Student: The target is the bacterial biotin carboxyl carrier protein of acetyl-CoA carboxylase.

Target sequence: MNLKQIKELIELMNKNKLEEIEFAKGDLRICLRKKGKKVIQEISDKKKREKEEKEELEKEKLVEIKSPIVGTFYRASSPDAEPFVEVGDEIEKEQTVCIIEAMKVMNEIKSEVKGKVEKILVNNGEAVEFDQPLFLLRVTE

Starting nanobody, numbered sequentially like the target: QVQLQESGGGLVQAGGSLRLSCAVSGITFSDYSMYWYRQAPGKQRELVAIIKDGGRAFYADSAKGRFTISRDNTKNTVYLQMDNLKPEDTAVYYCNAISYYNEYWGQGTQVTVSS

Here is the predicted structure of the unmutated complex.
Amino acid sequence: MNLKQIKELIELMNKNKLEEIEFAKGDLRICLRKKGKKVIQEISDKKKREKEEKEELEKEKLVEIKSPIVGTFYRASSPDAEPFVEVGDEIEKEQTVCIIEAMKVMNEIKSEVKGKVEKILVNNGEAVEFDQPLFLLRVTE
Amino acid sequence: QVQLQESGGGLVQAGGSLRLSCAVSGITFSDYSMYWYRQAPGKQRELVAIIKDGGRAFYADSAKGRFTISRDNTKNTVYLQMDNLKPEDTAVYYCNAISYYNEYWGQGTQVTVSS
Repeated sequence: MNLKQIKELIELMNKNKLEEIEFAKGDLRICLRKKGKKVIQEISDKKKREKEEKEELEKEKLVEIKSPIVGTFYRASSPDAEPFVEVGDEIEKEQTVCIIEAMKVMNEIKSEVKGKVEKILVNNGEAVEFDQPLFLLRVTE
Repeated sequence: QVQLQESGGGLVQAGGSLRLSCAVSGITFSDYSMYWYRQAPGKQRELVAIIKDGGRAFYADSAKGRFTISRDNTKNTVYLQMDNLKPEDTAVYYCNAISYYNEYWGQGTQVTVSS
């Protein structure tokens, strides 16, 4: 449930002159009541409590890092180096996660998002295609 | 409830073929990328193949040239055709569905390749 949908409910409530509207889906419950000019203030107070609960139950997205080119996947900058990332590592935006070697050029692949490495989808030294998933990240919104 | 049910496993001699199926319910199947994983006893679960929601497929090196992943969005089913099977292909094979918000696993189907 996003803020846009809540605003649509408020507009519907006002447009149809409703005194109260209740929406429930899963573990989310929203009740909007008009009580003079206090409806928005009451909703604000409930949103603050629900926001704190949602932060404890926060959804995590699963996002792929894909190869931008055809080439060979490497987990490290050289055979002697440690891998850039391992499963379970927290990674930062713009952090190098692997190299794709194409036509003898080493191309660093960087994460566009902050997140946790959930899976590594290619073995070191394997060939990869354009748009092939390389990593699965768990990203907190 | 979301369910992923693998089938089609069994015992086969080396060089033989099997076709695995994974029937999916409780999701909008066409929105999901589908994965096949396998896990041999005492080993980590490893990726075998991916088929994206648009139908493009990717394979682990161990599967290239022998395995084919496909999907039928009208039947909410993903398939893994396994040809020229080897004893090292012996494992429990798992179906896996991934979208932006959710990941689901099947219970697995045993594939045993005898020499």

Every structure and outcome here is a computational prediction, judged at the interface rather than measured.

What do the binder's CDR2 swaps D53S and F58Y do?

Tutor: D53 has no lasting contact, while F58 rests against target E129, D131, Q132 and P133. The mutant ranks lower than the starting design, our baseline. It has no reliable pose to show which swap is responsible.

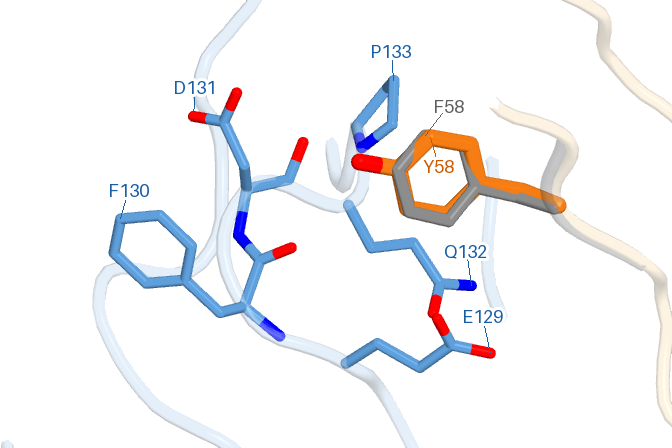
F58Y overlaid on the baseline near target E129 to P133, with the old side chain gray, the new orange and the target blue. Here and below, any dashes link polar atoms that lie close in one sampled model; the text counts only contacts that most of the models share.

Student: What about R56L with Y59Q, also in CDR2?

Tutor: R56 forms a salt bridge with target E129 and hydrogen-bonds to the F130 backbone; Y59 grazes target Q132. The pair is inferior by the score. Its placement is uncertain, but leucine cannot supply either of arginine's bonds.

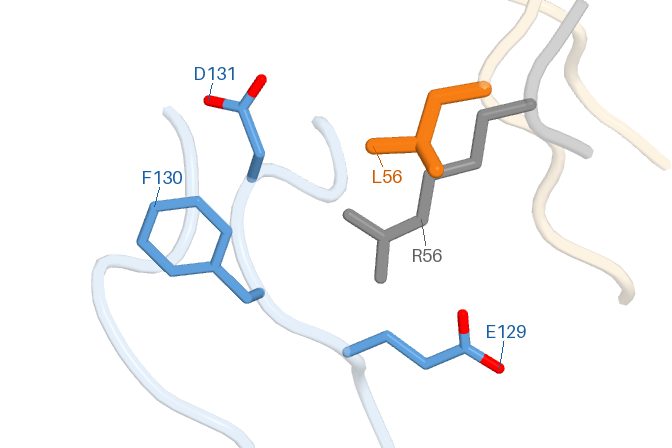
R56L beside target E129, F130 and D131.

Student: And R56K alone, facing target E129 and F130?

Tutor: It ranks lower, without a dependable pose. Positive charge alone seems insufficient, perhaps because lysine lacks arginine's reach and broad hydrogen-bonding tip.

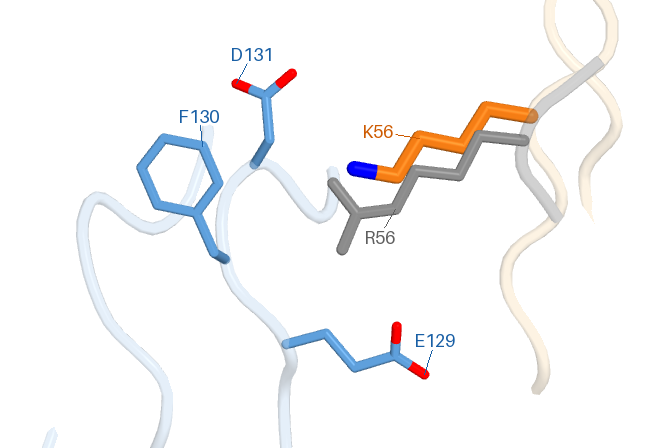
R56K beside target E129, F130 and D131.

Student: What happens with S99A and Y100R in CDR3?

Tutor: S99 brushes target L62, and Y100 hydrogen-bonds to it, backbone to backbone. This mutant ranks far higher and becomes the baseline. Both contacts persist, so they don't explain the gain, and neither swap can take sole credit.

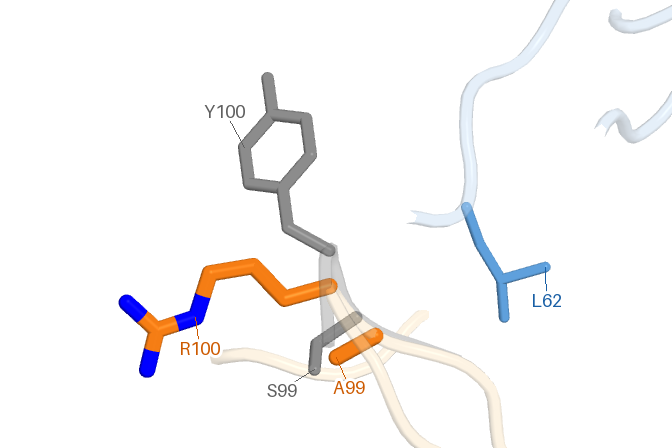
S99A and Y100R beside target L62.

Student: R100 now makes that bond to target L62. What about R100W?

Tutor: It is predicted to destabilize the complex greatly, and no clear pose emerges. The side chain evidently matters despite the backbone contact, possibly through bulk or charge.

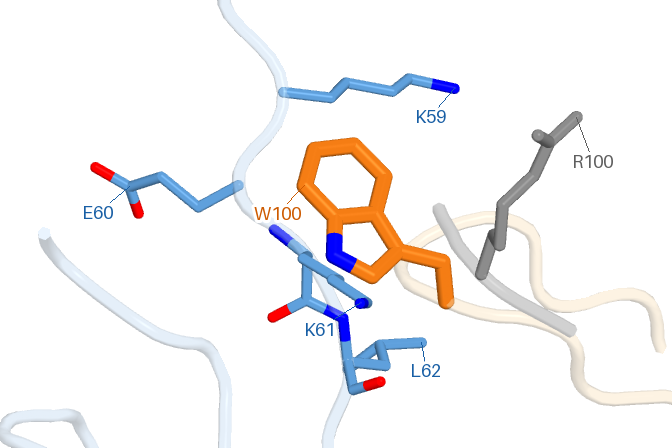
R100W overlaid near target K59 to L62.

Student: How do I50L and F58L fare in CDR2?

Tutor: I50 touches target P133, part of the patch that F58 covers. The mutant is far inferior by the score. Its contacts are unresolved, though losing the broad aromatic ring may cost packing.

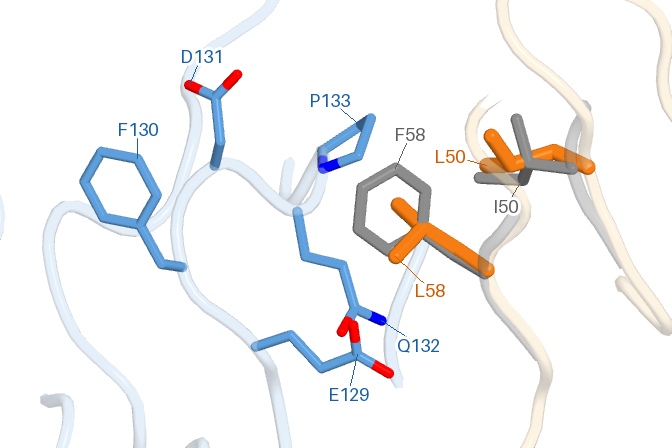
I50L and F58L overlaid near target E129 to P133.

Student: And K52T in CDR2 with N102R in CDR3?

Tutor: K52 forms a salt bridge with target E64, near the positive K66, and N102 hydrogen-bonds to target K59. Together the swaps rank much lower, with no trustworthy pose. Threonine cannot keep the bridge, and arginine might repel target K59.

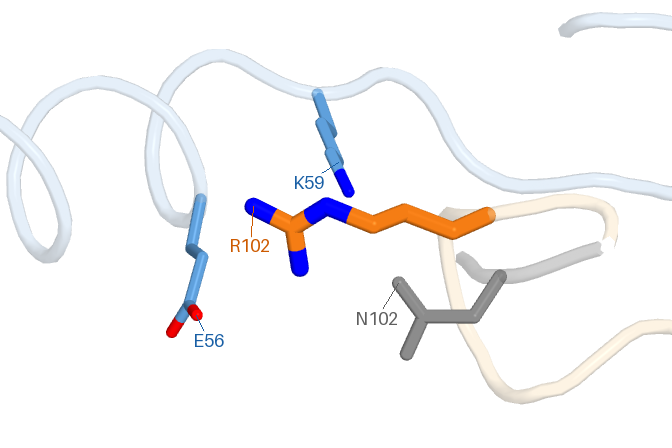
N102R overlaid near target E56 and K59.

Student: What if I50L comes with the CDR3 swap I98V?

Tutor: The isoleucines lie against target P133 and L136, respectively. This mutant is superior by the score and becomes the baseline. L50 and V98 keep those partners, and binder framework residue D61 gains a backbone hydrogen bond to target E126. The reshaped side chains may let the binder settle differently. Their success also points toward F58L as the earlier problem.

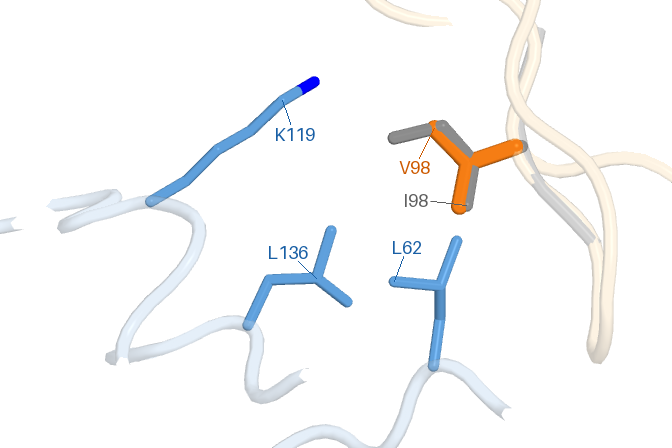
I98V among target L62, K119 and L136.

Student: What about F58W with Y101R in CDR3?

Tutor: F58 now covers target E129, Q132 and P133, while Y101 leans on target E60 and K61. The mutant ranks far lower and cannot be placed reliably. Tryptophan may be too large, or arginine may repel nearby target lysines.

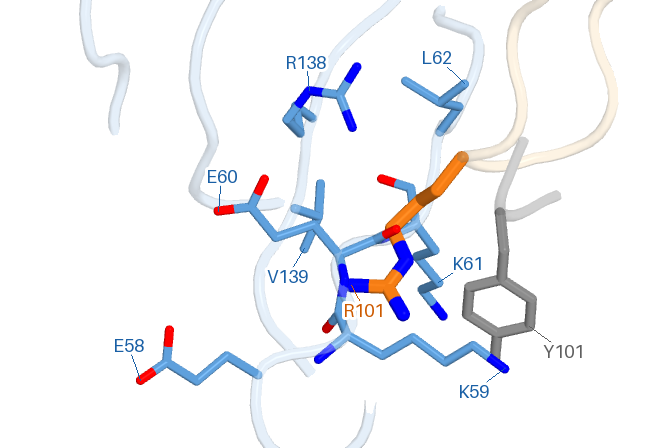
Y101R overlaid near target E58 to L62, R138 and V139.

Student: And F58H with Y101R, at those same contacts?

Tutor: That is also far inferior by the score, with no settled pose. Histidine offers less hydrophobic surface, but the shared Y101R could account for both results.

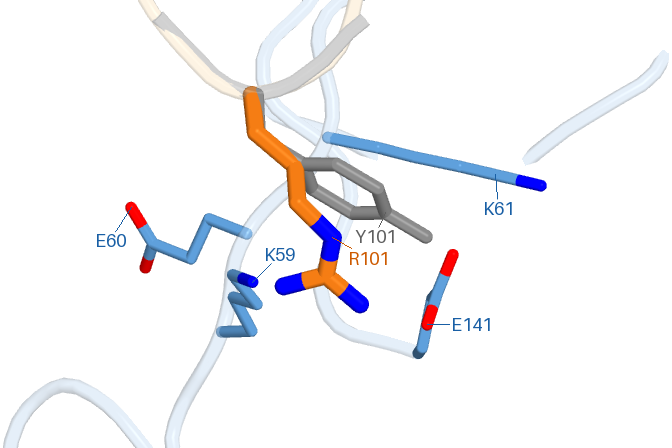
Y101R overlaid near target K59, E60, K61 and E141.

Student: How about R56Q with E103F in CDR3?

Tutor: R56 holds target E129 and F130; E103 forms a salt bridge with target K119, near the negative E118. The prediction is a strongly destabilized complex. No convincing pose appears, plausibly because neutral replacements sacrifice both bridges.

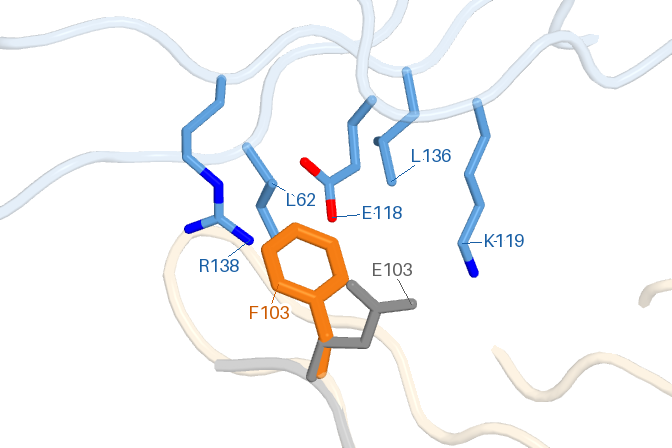
E103F overlaid near target L62, E118, K119, L136 and R138.

Student: And Y35L in CDR1 with Y101Q?

Tutor: Y35 sits against target L121, and Y101 against target E60 and K61. The mutant ranks much lower. Its contacts are uncertain, but either smaller side chain might leave a gap.

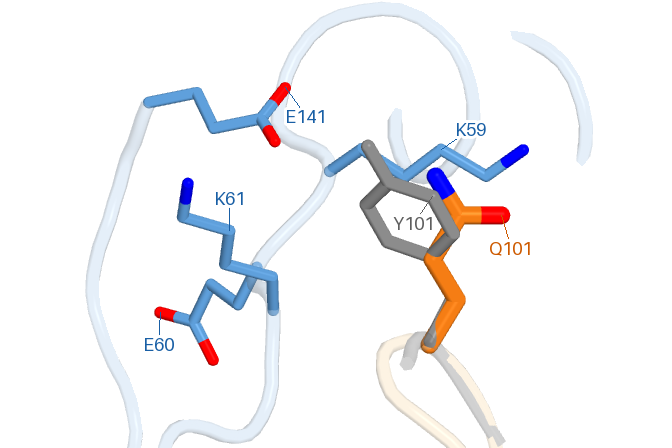
Y101Q overlaid near target K59, E60, K61 and E141.

Student: What do F58R and R100E do?

Tutor: F58 covers its patch around target P133. R100 bonds to the target's L62 backbone and touches K61 despite their like charges. The pair is far inferior by the score and lacks a credible pose. Any attraction between glutamate and target K61 apparently cannot offset the loss of the ring, the arginine or both.

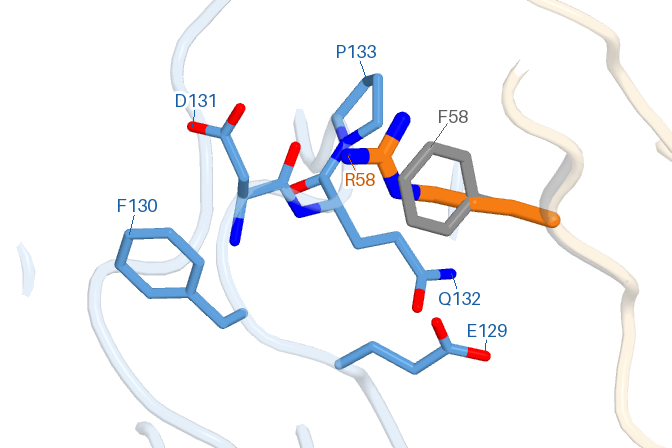
F58R overlaid near target E129 to P133.

Student: What about L50F with K52S?

Tutor: L50 meets target P133, and K52 pairs with target E64. These swaps are predicted to destabilize the complex severely, leaving the pose undetermined. Phenylalanine may crowd the proline, while serine gives up the salt bridge.

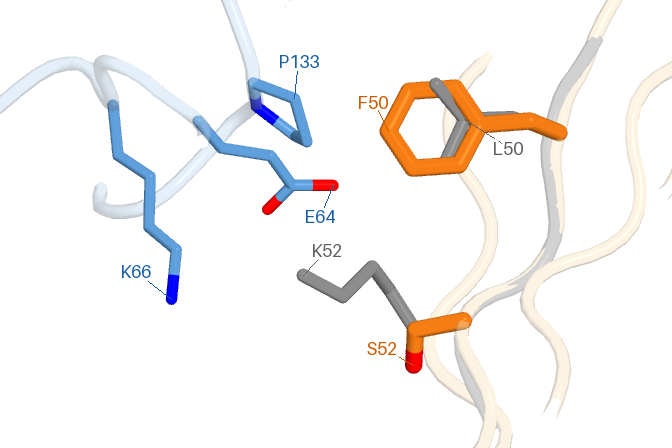
L50F and K52S overlaid near target E64, K66 and P133.

Student: And R56H, where arginine bonds to target E129 and F130?

Tutor: It ranks lower. H56 only skims E129, both bonds vanish, and binder D61 loses its backbone hydrogen bond to target E126. Histidine is probably too short and too seldom charged to substitute.

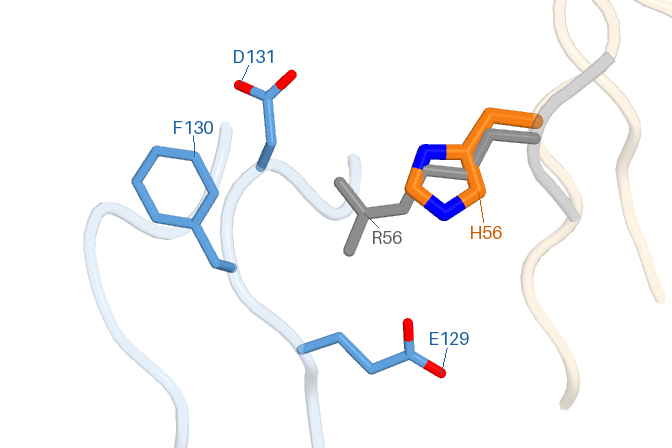
R56H beside target E129, F130 and D131.

Student: What does I27D do in CDR1?

Tutor: I27 has no consistent target contact. The mutant ranks higher and becomes the baseline. D27 has no steady partner either, although binder Y101 gains a backbone hydrogen bond to target R138. An indirect effect on the loops is possible, but the contacts don't establish a cause.

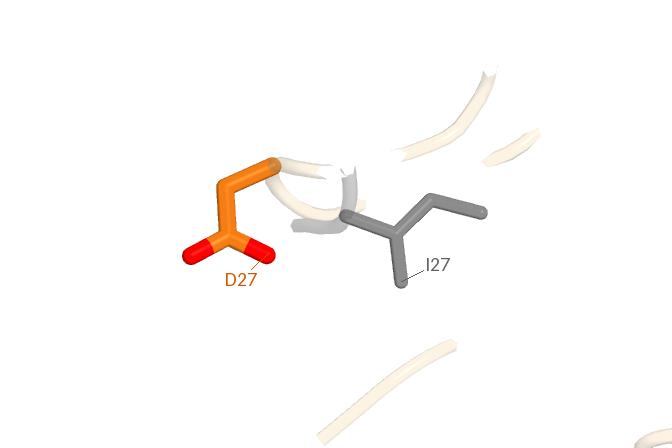
I27D, with no target residue close enough to draw.

Student: Which design is best overall?

Tutor: The one carrying I27D, I50L, I98V, S99A and Y100R. It ranks far higher than the start, and its interface is confidently predicted.

Its sequence: QVQLQESGGGLVQAGGSLRLSCAVSGDTFSDYSMYWYRQAPGKQRELVALIKDGGRAFYADSAKGRFTISRDNTKNTVYLQMDNLKPEDTAVYYCNAVARYNEYWGQGTQVTVSS

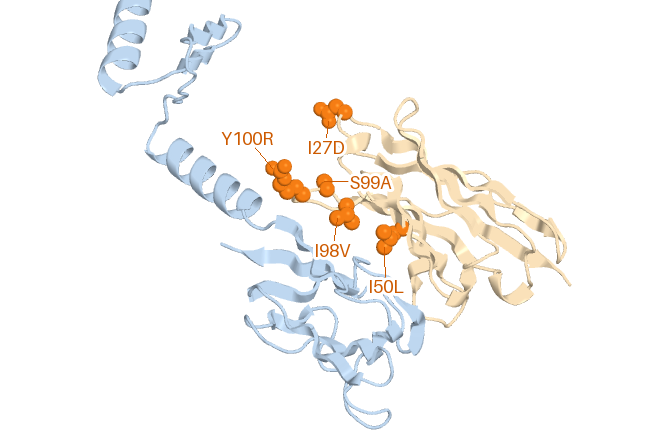
The final complex, with the target pale blue, the binder pale orange and the changed side chains as orange spheres.

Student: What does this target want from a binder?

Tutor: The predictions favor salt bridges from binder K52, R56 and E103 to target E64, E129 and K119, respectively. Arginine at 56 has the clearest support, since even lysine ranks lower.

For packing, they favor binder F58 and L50 over target P133, V98 against target L136, Y35 against target L121, and Y101 along target K59 and K61. At binder position 100, whose backbone pairs with target L62, they prefer arginine to tryptophan. Aspartate is preferred to isoleucine at 27, without steady contact.

They argue against removing the salt bridges, putting a ring at 50, or replacing the aromatics at 35, 58 and 101. Much of that evidence comes from paired swaps, so the individual contributions remain uncertain.